Designing a minibinder against ribosomal protein uL16

A tryptophan presents its broad indole ring from a strand of uL16, a protein of the bacterial large ribosomal subunit. The site it belongs to also includes a phenylalanine, prolines, an open strand edge and an arginine-rich helix.

Target sequence: MLEPKKVKYRRHHRGNRRGMASRGSHVAFGSYGLKAVTPGWITSRQIEAARITISRVVRKTGKMWIRIFPDKPITKKPAETRMGKGKGTPEYWVAVVKPGRILFEVEGISKEEAEEGFRRAGHKLPIKTKFAVRREI

Starting minibinder, 92 residues: QTLKERVMAKLKDPKLLKIYVALSKKYGGEPMVLEAGSEDDTDEETYQKYVAALERHLARGVARARADGVPEEYVQLFHDSNMAVIEEFRAL

Backbone model:
Amino acid sequence: MLEPKKVKYRRHHRGNRRGMASRGSHVAFGSYGLKAVTPGWITSRQIEAARITISRVVRKTGKMWIRIFPDKPITKKPAETRMGKGKGTPEYWVAVVKPGRILFEVEGISKEEAEEGFRRAGHKLPIKTKFAVRREI
Amino acid sequence: QTLKERVMAKLKDPKLLKIYVALSKKYGGEPMVLEAGSEDDTDEETYQKYVAALERHLARGVARARADGVPEEYVQLFHDSNMAVIEEFRAL
Repeated sequence: MLEPKKVKYRRHHRGNRRGMASRGSHVAFGSYGLKAVTPGWITSRQIEAARITISRVVRKTGKMWIRIFPDKPITKKPAETRMGKGKGTPEYWVAVVKPGRILFEVEGISKEEAEEGFRRAGHKLPIKTKFAVRREI
Repeated sequence: QTLKERVMAKLKDPKLLKIYVALSKKYGGEPMVLEAGSEDDTDEETYQKYVAALERHLARGVARARADGVPEEYVQLFHDSNMAVIEEFRAL
């Protein structure tokens, strides 16, 4: 019992498809997604707060995808940095988000449940977000 | 000395920071599947599944970097930096 992987049945694009698995602007895995409207930096704590909120709506039968990871190190500097030297030491990481980026996806729950969960999760994030639906062909 | 402290000390070097940023963009990739837990999972158990998914995703990125011939010292920098982030999630 083999499930085809998306990568497999997209093989005719393999020659130049470094970016195909990670475009980030369309709902790719689930039925519904939370999409960024404004740019910003999202910390690990903010991602976790949003994850907890969505996890409770997805419950035990749904699935969730987290489409961001806080891989950008951010330095914490004094108000004035000394000239010539003394670059700040990286203190924490953030996920850099541009408008249109899908942040979270869900499947296995109703549209109404997803909308409510994403509404609550959006309040945990420092950017404006909107509900997105996976496009059907 | 924590993994975070060791990694941050290395990232003070502008050359290593630039290499890390490039590797993170190329191999850090897009998101993990976080499946719903079993019927009895607590919030903590669901969280542990999320962390495990992050670790699997990182392992795939590391494997791709090695397959592409990235020098092992830079692969290790990429791995350790992302693992420090994953450990931060474990502490939340």

All structures here are modelled, and the effect of each mutation is inferred from a prediction, not measured.

At the start, the binder's first and fourth helices meet that tryptophan, Trp93, and the fourth also covers target Phe69 and Pro70. A short binder strand pairs with the backbone of target Met64 and Ile66. Each variant is built on the current lead, initially this design, and compared with it.

M32V+V85I is predicted to strengthen binding. On the binder's strand, Val32 keeps methionine's backbone hydrogen bond to target Ile66. On the fourth helix, Ile85 meets target Phe69, Pro70 and Trp93 as valine does, while binder Ser24 loses its hydrogen bond to target Asp71. Valine's preference for strands or isoleucine's extra carbon could help, but this variant cannot separate them. Both mutations are carried forward.

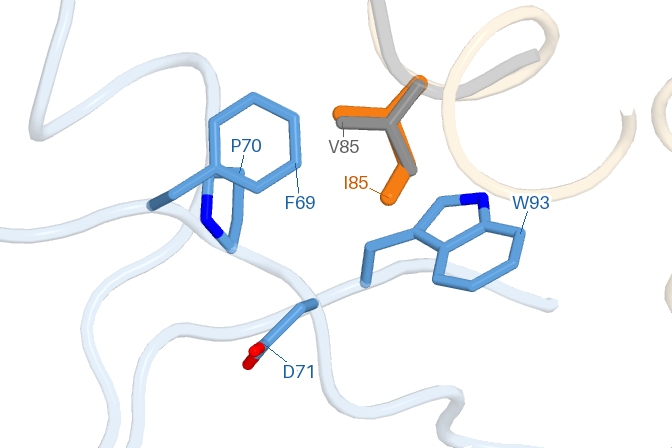
V85I beside target Phe69, Pro70 and Trp93, with the old side chain gray, the new one orange and target residues blue. Dashes in these pictures mark polar contacts in a single prediction; the text follows the consensus of the predictions, so the two can differ.

A84F is predicted to weaken binding. Both alanine and phenylalanine at this fourth-helix position touch target Trp93, but binder Lys4 loses its hydrogen bond to the backbone of target Glu91. The larger ring may disturb the seating of the first helix. Ala84 stays.

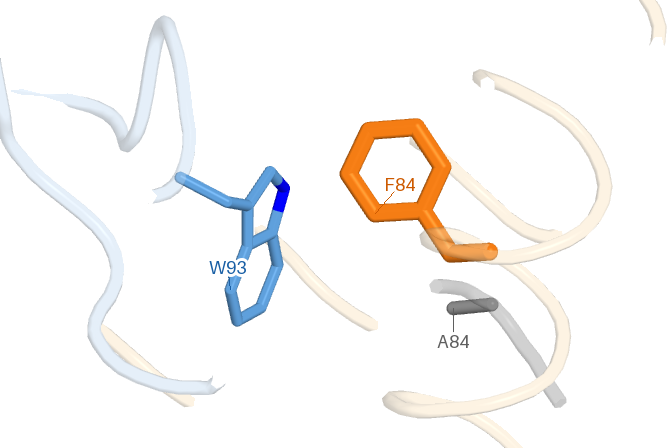
A84F next to target Trp93.

Y50R+A84D is predicted to weaken binding greatly and is set aside. In the current lead, third-helix Tyr50 lies against target Arg51 and Ile66, and Ala84 against target Trp93. The variant cannot be placed reliably, so its contacts are unknown. Burying either new charge could be costly, and an arginine might also repel target Arg51.

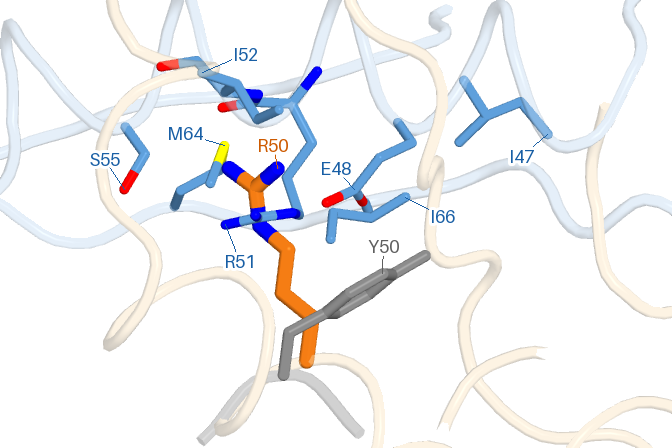
Y50R laid onto the earlier design's pose, near target Glu48, Arg51 and Ile66.

With L34M+I85M, binding is predicted to weaken. On the binder's strand, Met34 retains leucine's contacts with target Arg51 and Met64 but loses Ile66. Binder Met85 keeps isoleucine's partners, Phe89 leaves target Pro70, and Tyr50 gains target Glu48. Flexible methionines may fill these spaces less snugly than branched side chains. Neither is kept.

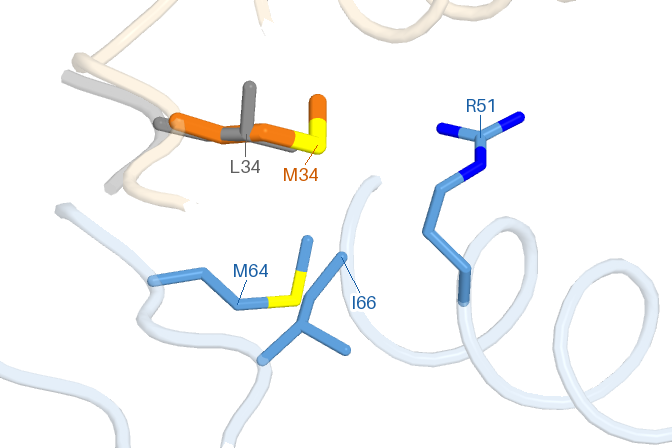
L34M among target Arg51, Met64 and Ile66.

V21M is predicted to strengthen binding. Valine on the second helix has no consistent partner, whereas methionine reaches target Lys72, and binder Ser24 regains its hydrogen bond to target Asp71. The longer side chain may help settle this helix against the target. This variant becomes the current lead.

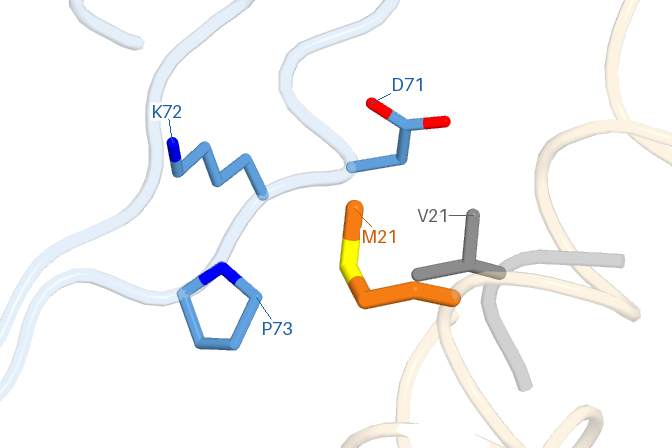
V21M near target Asp71, Lys72 and Pro73.

The reversal I85V leaves predicted binding about the same. Either side chain covers target Phe69, Pro70 and Trp93, so the extra carbon seems dispensable. This suggests that M32V supplies the earlier gain, although the background now includes Met21. The current lead keeps Ile85.

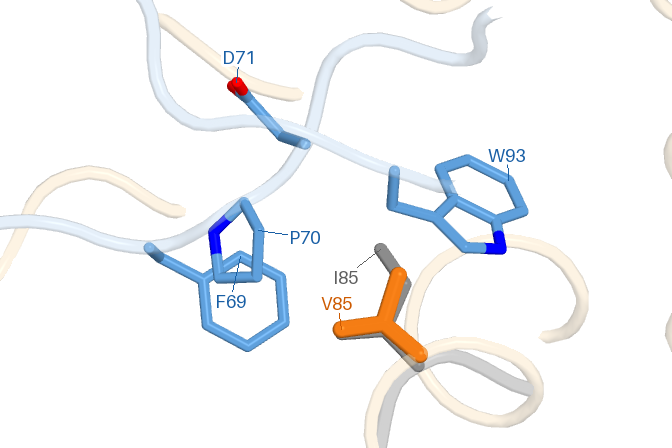
I85V beside target Phe69, Pro70 and Trp93.

K12R+L92F makes little difference to predicted binding. Arginine on the first helix preserves lysine's salt bridge to target Glu91. At the binder's end, phenylalanine keeps leucine's contact with target Arg45 but not Glu48, and binder Glu88 gains a hydrogen bond to target Ser44. These small exchanges may cancel, and neither mutation is adopted.

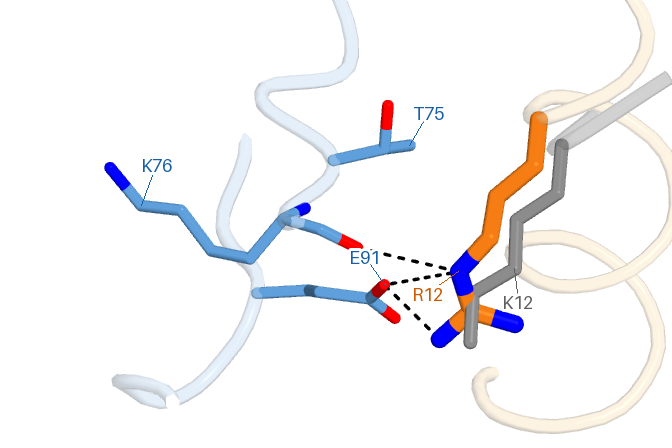
K12R near target Thr75, Lys76 and Glu91.

V33K+L34R is predicted to weaken binding. Binder position 33 trades target Trp65 for Phe29. Position 34 still touches target Met64 but loses its backbone hydrogen bond there, along with its packing against Arg51 and Ile66. Positive charges probably suit this nonpolar stretch and its basic surroundings poorly, so the strand stays as it is.

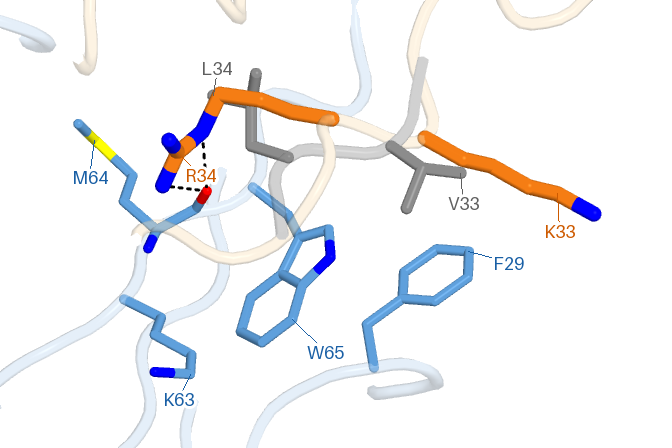
V33K+L34R near target Phe29, Met64 and Trp65, with the old binder laid onto the new pose.

E39I is predicted to weaken binding sharply and is rejected. The loop glutamate only grazes target Arg59, and isoleucine finds no lasting partner. The binder shifts, drawing Ser24 off target Asp71 and Pro31 off target Phe29 and Trp65. So faint a contact hardly explains the loss, but longer-range attraction between the acid and this basic region may matter.

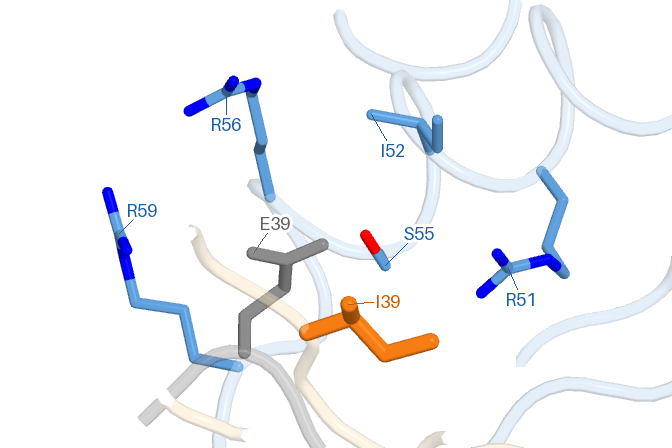
E39I with target Ser55, Arg56 and Arg59.

For M8E+S38W, the prediction is weaker binding. First-helix Met8 spans target Pro73, Glu91, Tyr92 and Trp93, whereas glutamate keeps only Glu91, a like charge. In the binder's loop, Trp38 meets target Ser55 in place of serine's faint contact with Arg59. Binder Lys4 and Gly37 lose hydrogen bonds to the target backbone, and Leu11 leaves target Pro73. Either mutation could be responsible, and both are dropped.

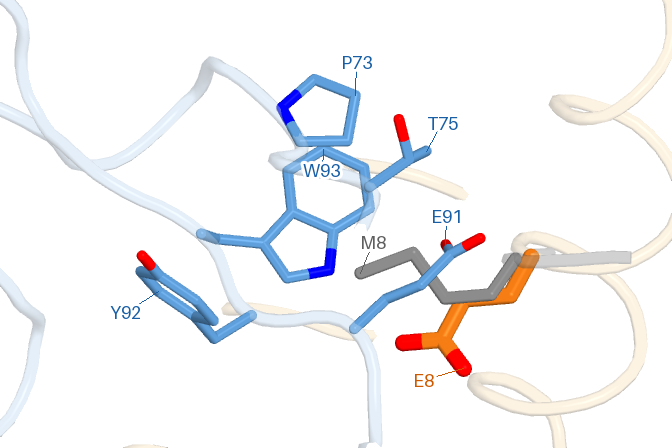
M8E among target Pro73, Glu91, Tyr92 and Trp93.

D41E is predicted to strengthen binding. The loop aspartate has no regular partner, but glutamate rests against target Arg59 and forms a backbone hydrogen bond with it. Binder Asp43 also comes to touch target Ile52. With charge unchanged, the added methylene plausibly lets the loop fit the target helix better. Glu41 joins the current lead.

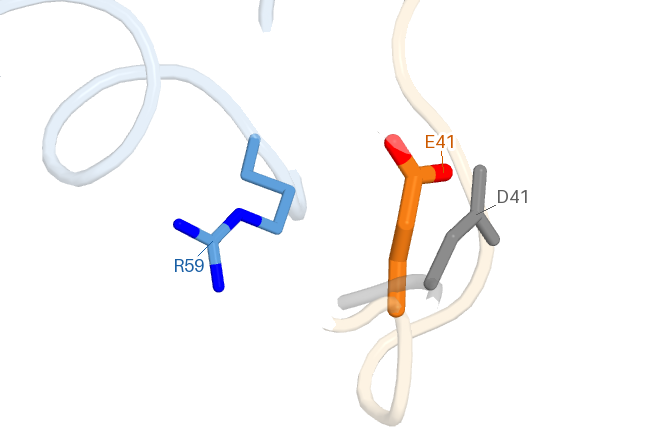
D41E next to target Arg59.

Predicted binding is essentially unchanged by L11Y. Tyrosine on the first helix touches target Pro73 and Trp93 just as leucine does, while binder Asn82 slips off target Phe69. The ring appears to fit without adding anything useful, and Leu11 remains.

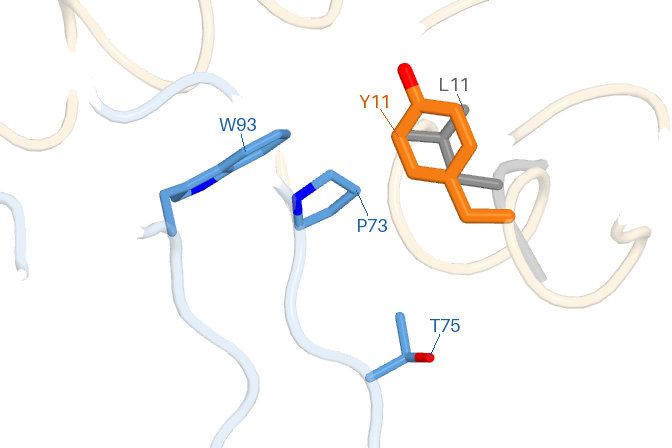
L11Y near target Pro73, Thr75 and Trp93.

G37V+I85F is predicted to weaken binding severely. Loop Val37 keeps glycine's backbone hydrogen bond to target Arg59 and adds packing there. Binder Phe85 holds target Pro70 and Trp93 but exchanges Phe69 for Ser44. New contacts form at target Lys60 and Glu48, while others are lost at Ile47, Ile52 and Ile66. An oversized ring, a stiffer loop or both may force this rearrangement. The variant is discarded.

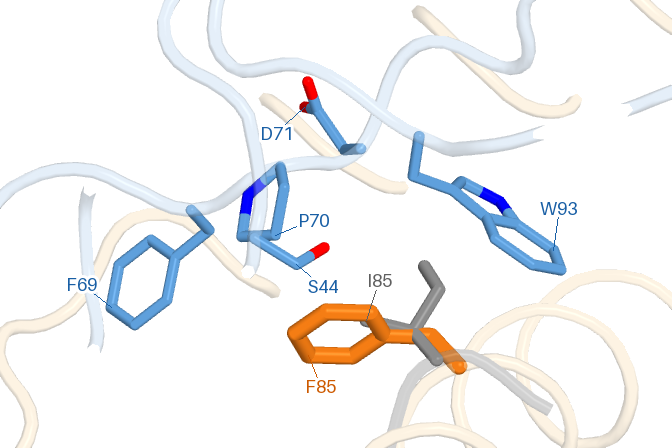
I85F among target Ser44, Phe69, Pro70 and Trp93.

K12S+V33W is predicted to weaken binding. Serine gives up lysine's salt bridge to target Glu91, and tryptophan merely brushes target Trp65, where valine sits closely. Binder Val32, Asp43 and Asn82 also lose packing. The missing charge and the bulk on the strand are both plausible causes, and neither mutation is retained.

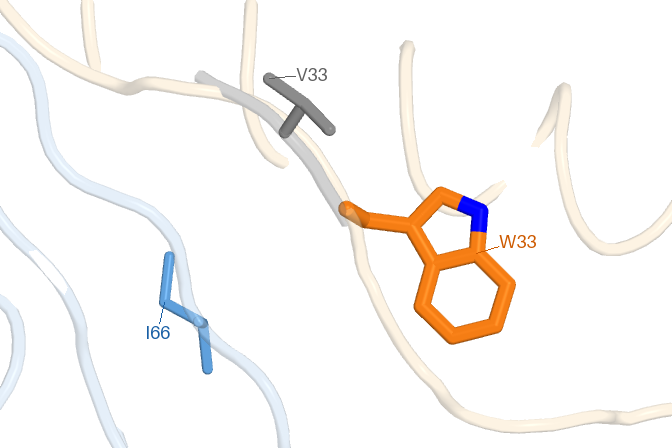
V33W near target Ile66, with the old binder laid onto the new pose.

Y47K+N82R is predicted to strengthen binding. On the third helix, tyrosine only skims target Glu48 and Arg51, whereas lysine lies against Glu48, whose charge complements its own. Fourth-helix Arg82 touches target Phe69, as asparagine does. Binder Lys12, Met21 and Glu88 gain packing against target Thr75, Asp71 and Ser44, respectively. The benefit cannot be assigned to either mutation alone, and both enter the current lead.

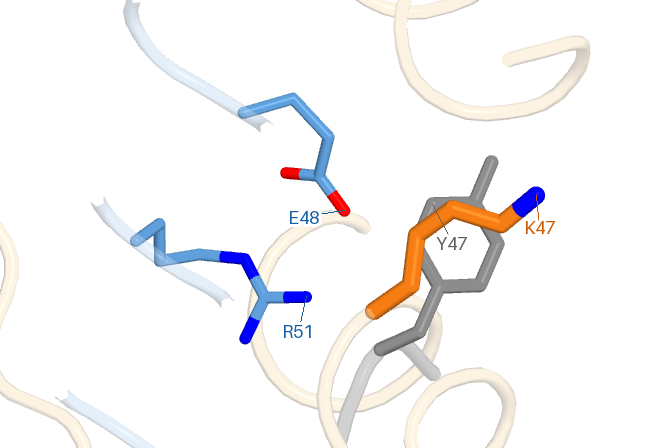
Y47K beside target Glu48 and Arg51.

M21K has almost no effect on predicted binding. Methionine's packing against target Asp71 and Lys72 gives way to a positive charge near Lys72, and binder Glu88 moves its hydrogen bond from target Trp93 to Ser44. The contacts do not explain why this apparently unfavorable exchange is tolerated. Met21 stays.

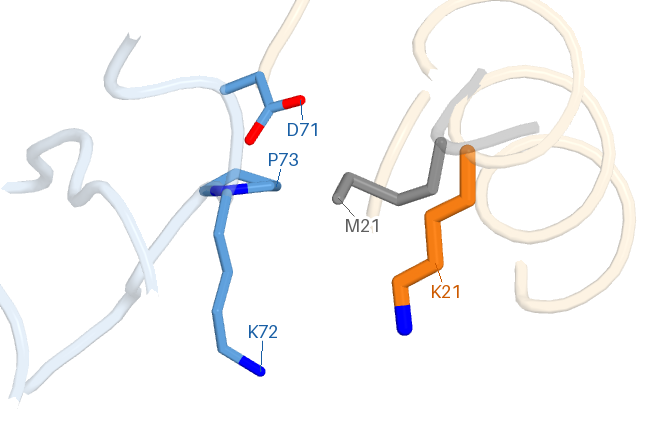
M21K near target Asp71, Lys72 and Pro73.

With E88N, predicted binding holds level. The fourth-helix glutamate touches target Ser44 and hydrogen-bonds to Trp93, while asparagine simply rests on Trp93. Binder Lys4 and Ala84 gain contact with that ring as Leu11 loses it, which may offset the missing bond. The current lead keeps Glu88.

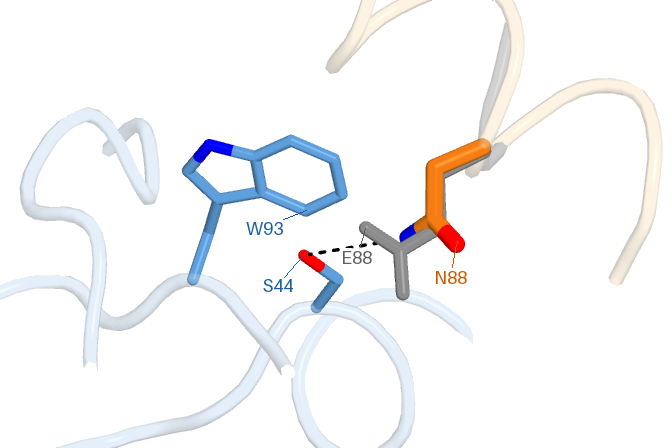
E88N with target Ser44 and Trp93.

S24V+R82N is predicted to leave binding much as it is. Second-helix Val24 touches target Asp71 without serine's hydrogen bond. Binder Asn82 scarcely reaches target Phe69, which arginine covers, but Phe89 now meets that ring. This hints that Lys47 matters more than Arg82, though the accompanying S24V prevents a clean test. Neither mutation is taken up.

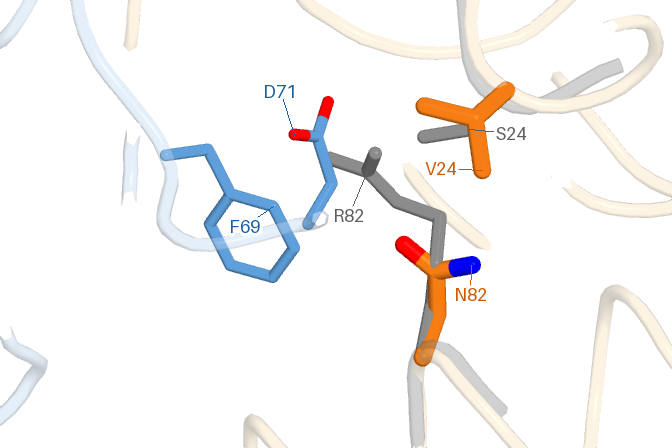
S24V+R82N with target Phe69 and Asp71.

K47H+Y50F produces no clear change in predicted binding. Histidine hydrogen-bonds to target Glu48 where lysine leans against it, and phenylalanine keeps tyrosine's contacts with target Arg51 and Ile66. The ring at binder position 50 therefore seems to suffice without its hydroxyl. The current lead is unchanged.

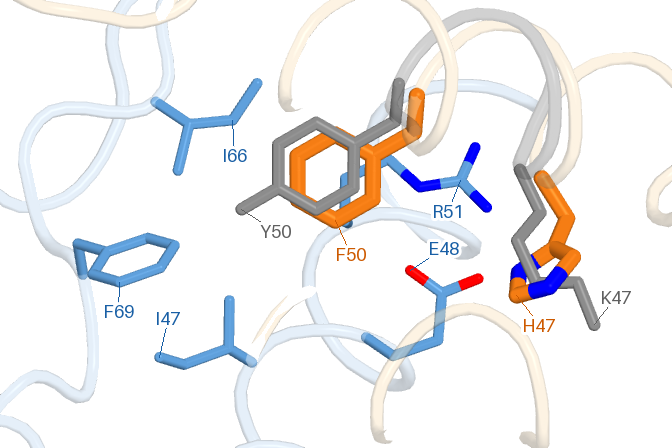
K47H+Y50F among target Glu48, Arg51 and Ile66.

The best design overall carries V21M+M32V+D41E+Y47K+N82R+V85I. It is predicted to bind far more strongly than the start, and its interface is modelled with confidence.

Final sequence: QTLKERVMAKLKDPKLLKIYMALSKKYGGEPVVLEAGSEDETDEETKQKYVAALERHLARGVARARADGVPEEYVQLFHDSRMAIIEEFRAL

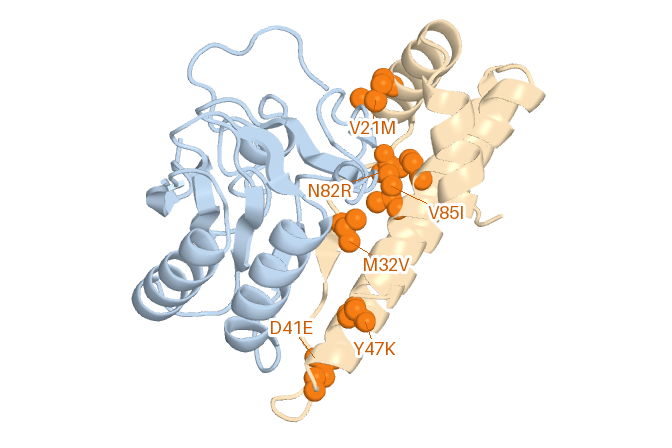
The final complex, with the target pale blue, the binder pale orange and side chains that differ from the start as orange spheres.

The predictions favor a binder that covers target Phe69, Pro70, Pro73 and Trp93 with well-fitted nonpolar side chains: Met8, leucine or tyrosine at 11, isoleucine or valine at 85, and Phe89, with a small alanine at 84. They favor a branched, nonpolar strand of Val32, Val33 and Leu34 paired with target Met64 through Ile66, supported by an aromatic ring at binder position 50.

Around this core, the preferred design complements the target's charges. Binder Glu39, Glu41 and Asp43 face the basic patch of target Arg56, Arg59 and Lys60. Lysine or arginine at binder position 12 pairs with target Glu91, and lysine or histidine at 47 meets target Glu48. A long side chain is favored at binder position 21, while 24, 82, 88 and 92 tolerate the alternatives tried.

The clearest things to avoid, by these predictions, are replacing the binder's acid at 39 with a hydrophobic residue and placing a large ring at 84. Paired mutations also argue, less directly, against charges at 8, 33, 34, 50 and 84, added bulk at 33, 37, 38 and 85, methionines at 34 and 85, and loss of the positive charge at 12.